# A helical minibinder against a DUF4406 domain-containing protein

The binder covered a largely hydrophobic surface of the target, a DUF4406 domain-containing protein, where strand residues and neighbouring helices formed a patch bordered by charged side chains. The second and third helices of the 90-residue binder lay across it.

Target sequence: MTDKPLLILIAGPYRSGAGGDPRAMAANLARLEAAAWPVFAAGHLPVIGEWVALPVLRSAGAGPTDPLADRVLYPTADRLLAHCDAVLRLPGDSAGADQDVATARRRGLPVYRDPAEIPRRTPQETA

Starting binder sequence: DDEEELEEEEEELREEMEDEDASEEYRGNLRLFLRLLRVIAEIFREFIEEFGDIENSERAAAIVIRVRLWLLRKFRKLARRAREAQRRRR

Predicted structure:
């Protein structure tokens, strides 16, 4: 139970396991985005590193398989996580998501594996 | 004309903050979202220092605007879904 909204990083596979296939990466992104709703419904704010990093790559004329992608995707997630209150780690092999979890644990932040584990925000509706 | 669209969307958010009928829960989420937009601007500044050339300040401003607008659209979609779900439960 918490009085304040949390900023929660959703971490999971994006490029991992996709083999450079745009459809597989799009499916991975859709799975990340599908978890945004339960986080928001619990009273918190979701953030996905790809929401920030992909526009950066596109503006540089690059896609997620470009050599530049590692220099944008990983630092974006790391910089966002410095401001987050928790991580939601979705299933699937992902070196990037494993790094996010390791960073969160070093900072003493909660790491949730399922949206149902996320504490619902206490309603503060009387005004 | 992404800058103009962003200004319109941000003004709508400010009006929602001042709406007497808005819940404190929504206002809290909105304040956190506005903080996230500022963090993103700082992240971009760091990328420009790493990847930059002489034209980076104008290009960075355009990229930051595009990212903020894209995230604002994601936030609004979630917020509309939450409001719709609340209305259906009443």
């Amino acid at each position: 139970m918490t009085d304040k909204p949390l900023l929660i990083l959703i971490a999971g596979p994006y490029r991992s396991g996709a083999g450079g296939d745009p459809r597989a990466m799009a499916a991975n992104l859709a799975r990340l985005e599908a978890a945004a709703w339960p986080v928001f419904a619990a009273g918190h704010l979701p953030v996905i590193g790809e929401w920030v990093a992909l526009p950066v790559l596109r503006s540089a004329g690059a896609g997620p398989t470009d050599p530049l992608a590692d220099r944008v995707l990983y630092p974006t997630a790391d910089r966002l996580l410095a401001h987050c209150d928790a991580v939601l780690r979705l299933p699937g092999d992902s070196a990037g998501a494993d790094q996010d979890v390791a960073t969160a644990r070093r900072r003493g932040l909660p790491v949730y594996r399922d949206p149902a584990e996320i504490p619902r925000r206490t309603p503060q509706e009387t005004a | 004309d992404d800058e103009e669209e962003l200004e319109e969307e941000e003004e709508e958010l400010r009006e929602e903050m001042e709406d007497e009928d808005a819940s404190e829960e929504y206002r809290g989420n909105l304040r956190l979202f506005l903080r996230l937009l500022r963090v993103i601007a700082e992240i971009f500044r760091e990328f420009i220092e790493e990847f930059g050339d002489i034209e980076n300040s104008e290009r960075a401003a355009a990229i930051v605007i595009r990212v903020r607008l894209w995230l604002l659209r994601k936030f609004r979609k979630l917020a509309r879904r939450a409001r719709e779900a609340q209305r259906r439960r009443r």

All structures and outcomes here were computational predictions, untested by experiment. Every mutation was made in the binder, on the best design so far.

## 1. L32K and F51L

With L32K and F51L applied, predicted binding was reduced, and neither was kept. In helix 2, Leu32 had rested on the target's Pro5, Leu6, Leu7 and Leu45. Lysine lost Leu6 but hydrogen-bonded to the Pro5 backbone and paired with Asp85. Leu51 lost phenylalanine's contact with target Val72, and the binder's Glu46 left target Arg79. The new polar contacts may not have repaid these losses.

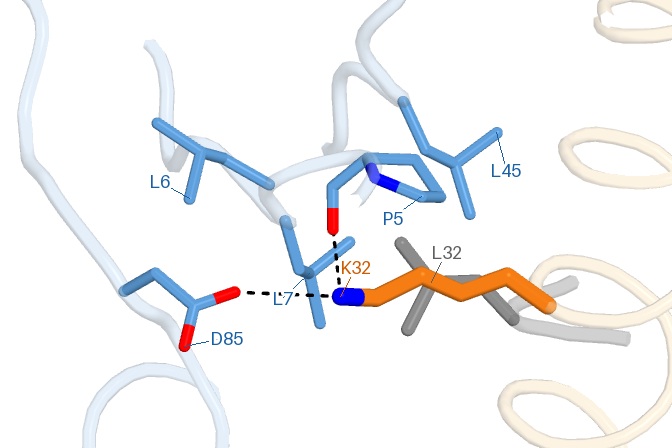
L32K near target Pro5, Leu6, Leu7, Leu45 and Asp85, with the old side chain gray, the new one orange and target residues blue. In every panel, a dashed line is a polar contact in that particular model; the description keeps to bonds found in a majority of the models.

## 2. E46Q and L71R

With E46Q and L71R, the binder likely ranked below the best design so far, so both were dropped. Neutral Gln46 still touched target Arg79, but without glutamate's salt bridge. In helix 3, Leu71 had packed against target Trp51, which arginine only grazed. A charge may have suited that aromatic neighbourhood poorly, though the effects were not separated.

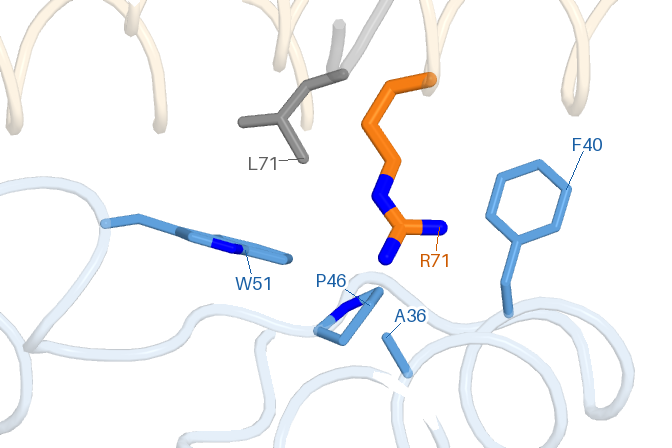
L71R near target Ala36, Phe40, Pro46 and Trp51, with the old binder superposed on the new pose.

## 3. E24T

Carrying E24T, the binder was predicted to bind much as before, and the mutation was not kept. Glu24 had only brushed the target's Arg121 and Gln124. Threonine settled against Gln124, while the binder's Trp70 lost target Pro55. This peripheral position seemed to matter little.

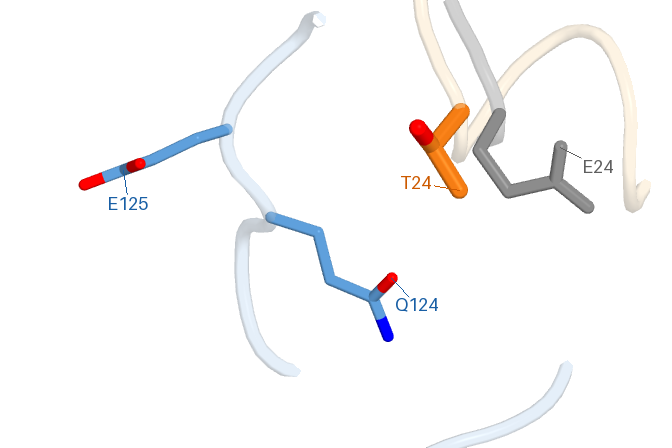
E24T beside target Gln124 and Glu125.

## 4. F44I

What F44I did was boost predicted binding, and it was carried forward. Like the phenylalanine it replaced in helix 2, isoleucine packed on target Val52 and Val56. The binder's Phe47 now reached Val56 as well, suggesting that the smaller, branched side chain let its neighbour fit more closely.

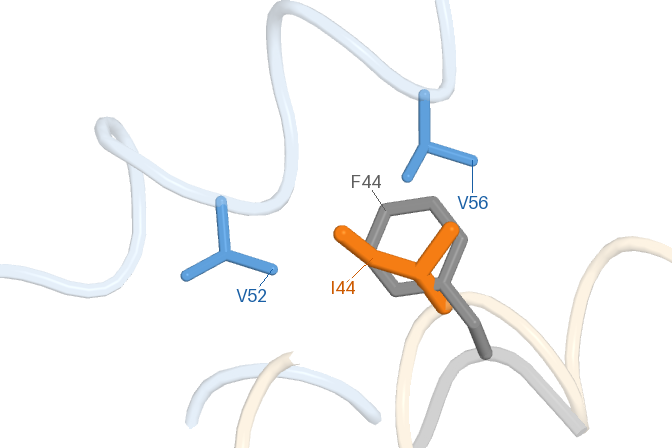
F44I against target Val52 and Val56.

## 5. G28V and N29S

For G28V and N29S, predicted binding held, and neither was adopted. Valine gave position 28 a side chain to lay against target Pro5, while the shorter Ser29 lost asparagine's hydrogen bond to target Arg121. Gain and loss may have cancelled, or both may have been minor.

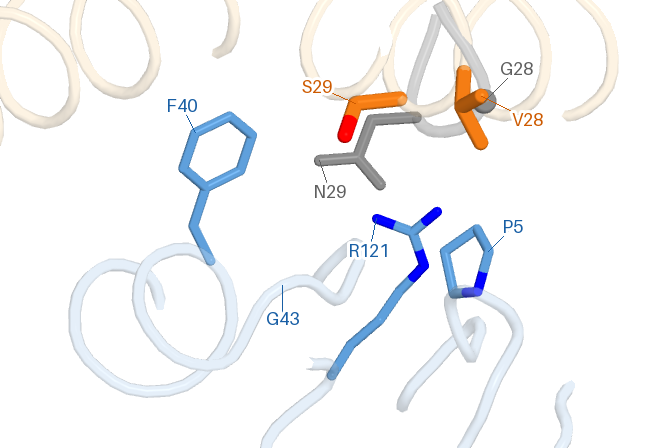
G28V and N29S near target Pro5, Phe40, Gly43 and Arg121.

## 6. E24F and F47I

With E24F and F47I applied, binding was presumably maintained in the model, and the pair was set aside. Phe24 touched target Gln124, as glutamate had. Ile47 retained the target's Val72, Pro75 and Arg79 but lost Val56 and Thr76, so a smaller hydrophobic residue appeared adequate in this combination.

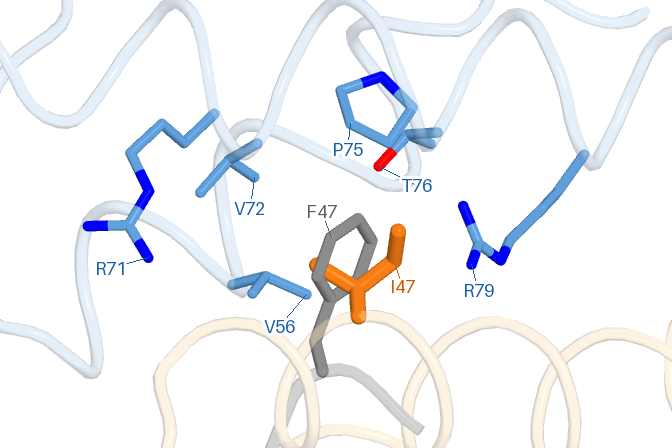
F47I among target Val56, Arg71, Val72, Pro75, Thr76 and Arg79.

## 7. E46Y and R81W

With E46Y and R81W, the binder's predicted binding ranked far below that of the best design so far, and both were discarded. Tyr46 leaned on target Arg79 in place of a salt bridge, and the binder's Glu50 lost its own bridge to that arginine. Trp81 contacted target Trp37, as Arg81 had. Elsewhere, binder Ile44 left target Val52, and binder Arg89 approached the like-charged target Arg120. The added bulk may have disturbed the fit.

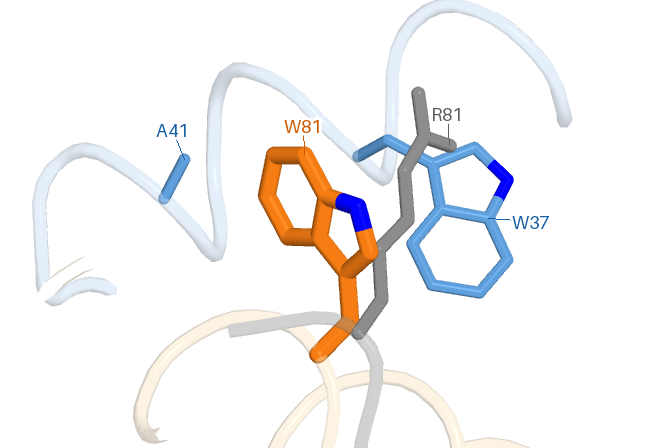
R81W beside target Trp37 and Ala41.

## 8. A60M, K74R and A79L

Carrying A60M, K74R and A79L, the binder was predicted to bind far worse, and none was retained. Within helix 3, Met60 scarcely reached target Ser59. Arg74 stayed on target Trp51 but lacked lysine's salt bridge to target Glu33. Leu79 pressed on target Phe40, which alanine had only skimmed. Enlarging the alanines may have caused crowding, but the contacts identified no culprit.

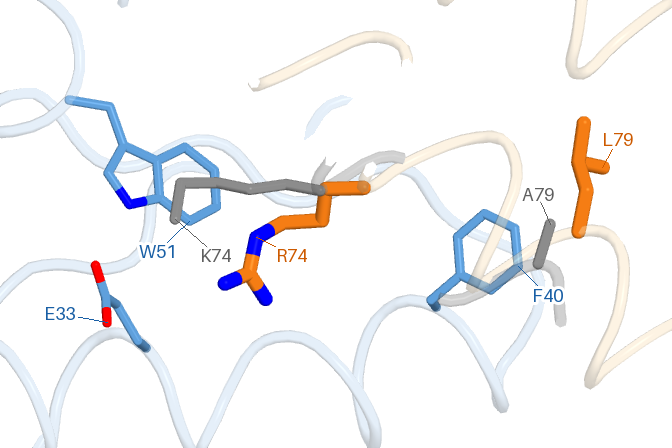
K74R and A79L near target Glu33, Phe40 and Trp51.

## 9. F33L and I43W

The effect of F33L and I43W was to reduce predicted binding, so neither was kept. Leu33 preserved the contact with target Leu45. Ile43 had sat on target Arg79 and Leu80, whereas tryptophan left Leu80 for Pro75 and Thr76. The binder's Leu36, Ile44 and Phe47 all lost some packing, suggesting that the large ring unsettled helix 2.

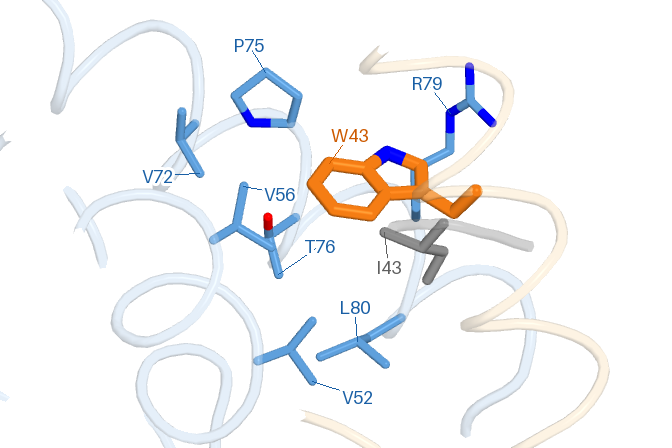
I43W among target Val52, Val56, Val72, Pro75, Thr76, Arg79 and Leu80.

## 10. E50Y and F51L

After E50Y and F51L, predicted binding held steady, and the pair was not adopted. Tyr50 exchanged a salt bridge with target Arg79 for packing and a hydrogen bond with target Arg71. Leu51 made only glancing contacts, where phenylalanine had rested on target Leu68 and Arg71. Tyrosine may have compensated for the missing ring.

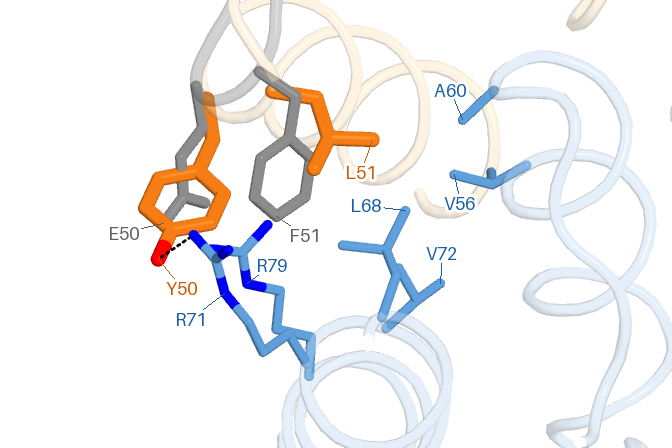
E50Y and F51L near target Val56, Ala60, Leu68, Arg71, Val72 and Arg79.

## 11. F33N

With F33N applied, predicted binding was sharply reduced, and Phe33 stayed. Asparagine still touched target Leu45, so the contacts did not explain the drop. Its poor helix-forming tendency was one possible cause.

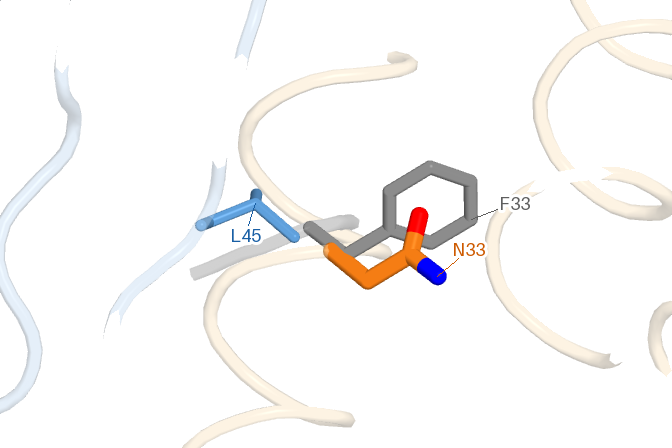
F33N against target Leu45.

## 12. A82E

With A82E, the binder likely ranked alongside the best design so far, which remained unchanged. Glutamate lay against target Trp37 and Phe40, as alanine had. Near the end of helix 3, its charged tip could perhaps reach solvent.

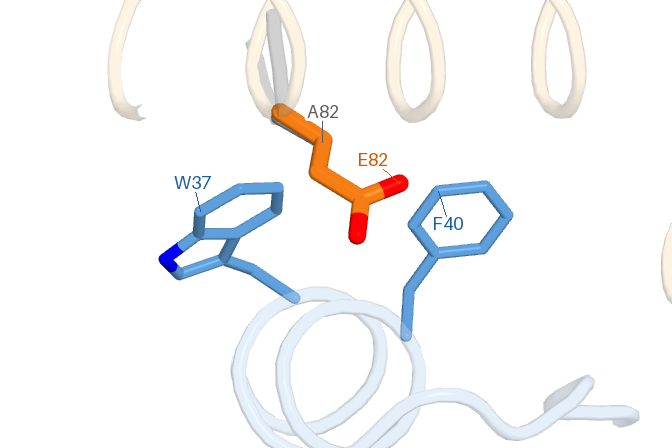
A82E beside target Trp37 and Phe40.

## 13. N29Q, V64A and K74R

Carrying N29Q, V64A and K74R, the binder was predicted to bind better, and all were carried forward. Asn29 had hydrogen-bonded to target Arg121. The longer glutamine instead bonded to the backbone of target Phe40 and His44 and packed on Phe40 and Gly43. Position 64 had no lasting target contact either way, and Arg74 kept lysine's contacts with target Glu33 and Trp51. Glutamine's new anchoring was a plausible source of the gain, though it was not tested alone.

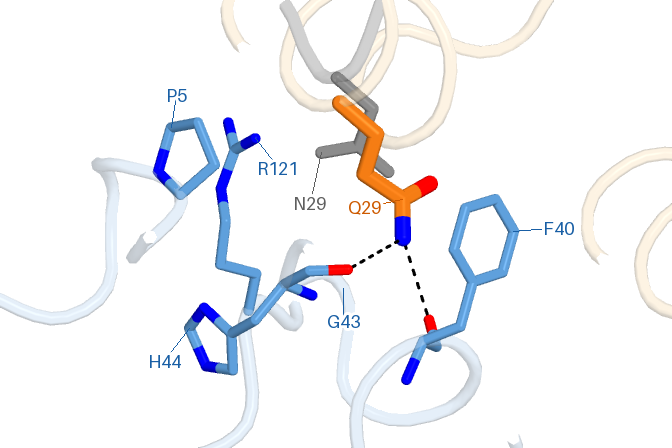
N29Q near target Pro5, Phe40, Gly43, His44 and Arg121.

## 14. V67I, R74P and L78F

Together, V67I, R74P and L78F left predicted binding about as it was, and none was kept. Ile67 stayed on target Val52 and Pro55. Pro74 gave up target Glu33 and Trp51, while Phe78 retained target Ala36, Trp37 and Phe40 but lost Pro46. The contacts did not explain why these losses, and a proline within a helix, were tolerated.

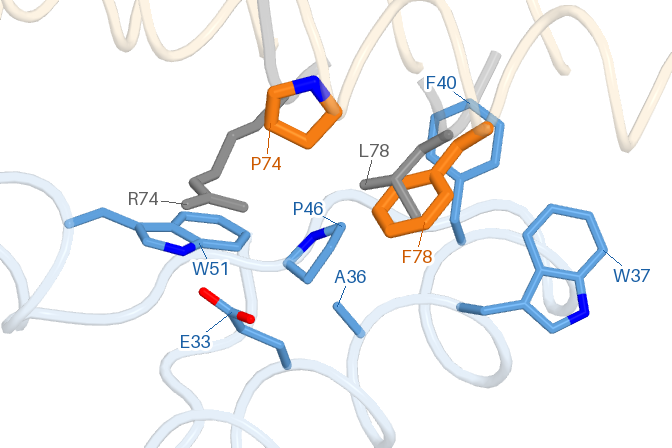
R74P and L78F near target Glu33, Ala36, Trp37, Phe40, Pro46 and Trp51.

## 15. E25V and L71Q

With E25V and L71Q, predicted binding improved, and both were carried forward. Glu25 had touched target Gly43, whereas valine packed on target Arg121 and Thr122 and made a backbone hydrogen bond to Arg121. Gln71 stayed against target Trp51, which arginine had scarcely reached in variant 2. The binder's Arg89 also met target Glu125. Closer contact with the target's C-terminal loop may have helped, but neither mutation was isolated.

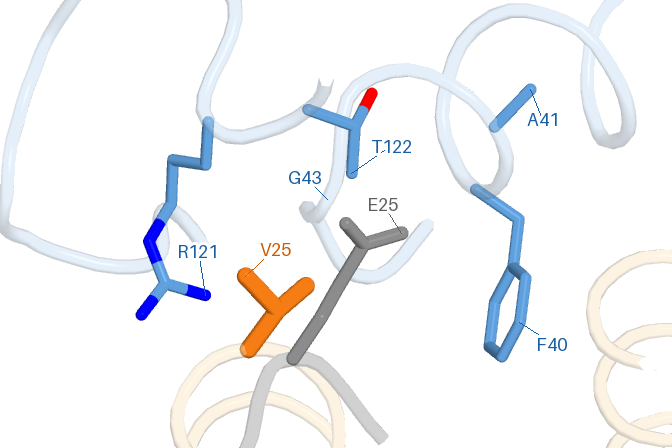
E25V near target Phe40, Ala41, Gly43, Arg121 and Thr122.

## 16. E24D, F33Q and I44T

With E24D, F33Q and I44T applied, modelled binding was maintained, and none was adopted. Asp24 gained a backbone hydrogen bond to target Arg121, Gln33 only skimmed target Leu45, and Thr44 kept target Val56 but lost Val52. Glutamine suits helices better than asparagine, which might explain the contrast with variant 11, although the other mutations also differed.

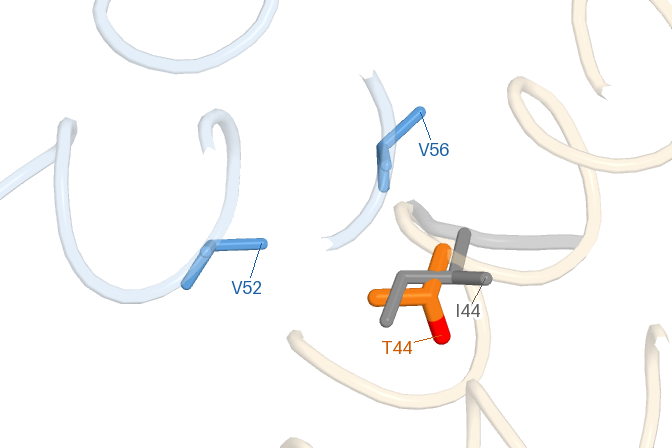
I44T against target Val52 and Val56.

## 17. E46R

With E46R, the binder likely ranked level with the best design so far, and Glu46 stayed. Arginine packed against target Arg79, replacing a salt bridge with neighbouring like charges. That bridge therefore seemed dispensable here, and its loss alone was unlikely to explain variants 2 and 7.

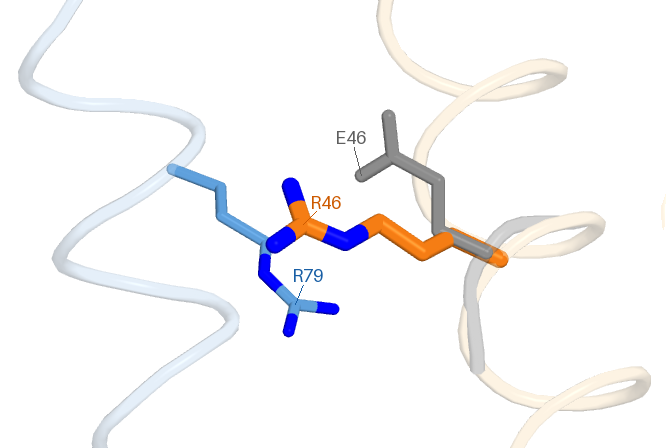
E46R beside target Arg79.

## The final design

The best design overall was variant 15, combining E25V, N29Q, F44I, V64A, L71Q and K74R. Its predicted binding was far better than the starting design's, and its interface was modelled with confidence.

Final binder sequence: DDEEELEEEEEELREEMEDEDASEVYRGQLRLFLRLLRVIAEIIREFIEEFGDIENSERAAAIAIRVRLWQLRRFRKLARRAREAQRRRR

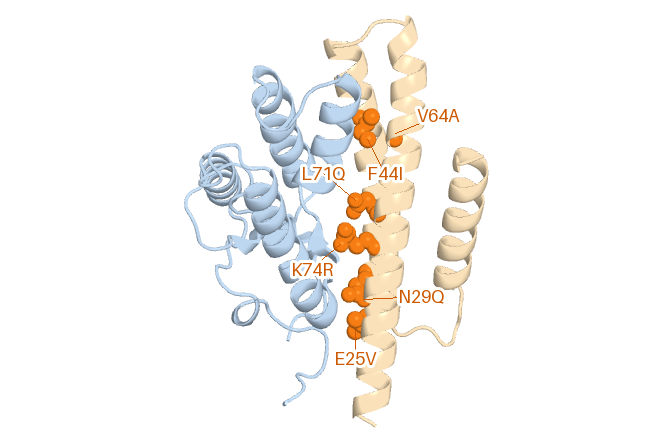
The final complex, with the target pale blue, the binder pale orange and side chains that differ from the start as orange spheres.

## What the predictions favored

The predictions favored a hydrophobic face on helix 2: binder Leu32, Phe33 and Leu36 over target Leu45 and its surroundings, and Ile40, Ile43, Ile44 and Phe47 across target Val52, Val56, Pro75 and Leu80. Isoleucine in place of phenylalanine at 44 was the only gain traced to a single mutation. On helix 3, binder Val67 covered target Val52 and Pro55, while Phe75, Leu78 and Ala82 covered the aromatic patch of target Trp37 and Phe40.

Around this core, the favored combinations had binder Val25 against the target's C-terminal loop, Gln29 reaching the target backbone, and uncharged Gln71 on target Trp51. The salt bridges from binder positions 46, 50 and 74 could each be lost in some variant without a clear predicted cost, and positions 24 and 82 tolerated the substitutions tried.

The clearest thing to avoid was asparagine at binder position 33. Positive charge at 32 or 71, and added bulk at 43, 60, 79 or 81, also warranted caution, as did tyrosine or glutamine at 46, though each was tested only alongside other mutations.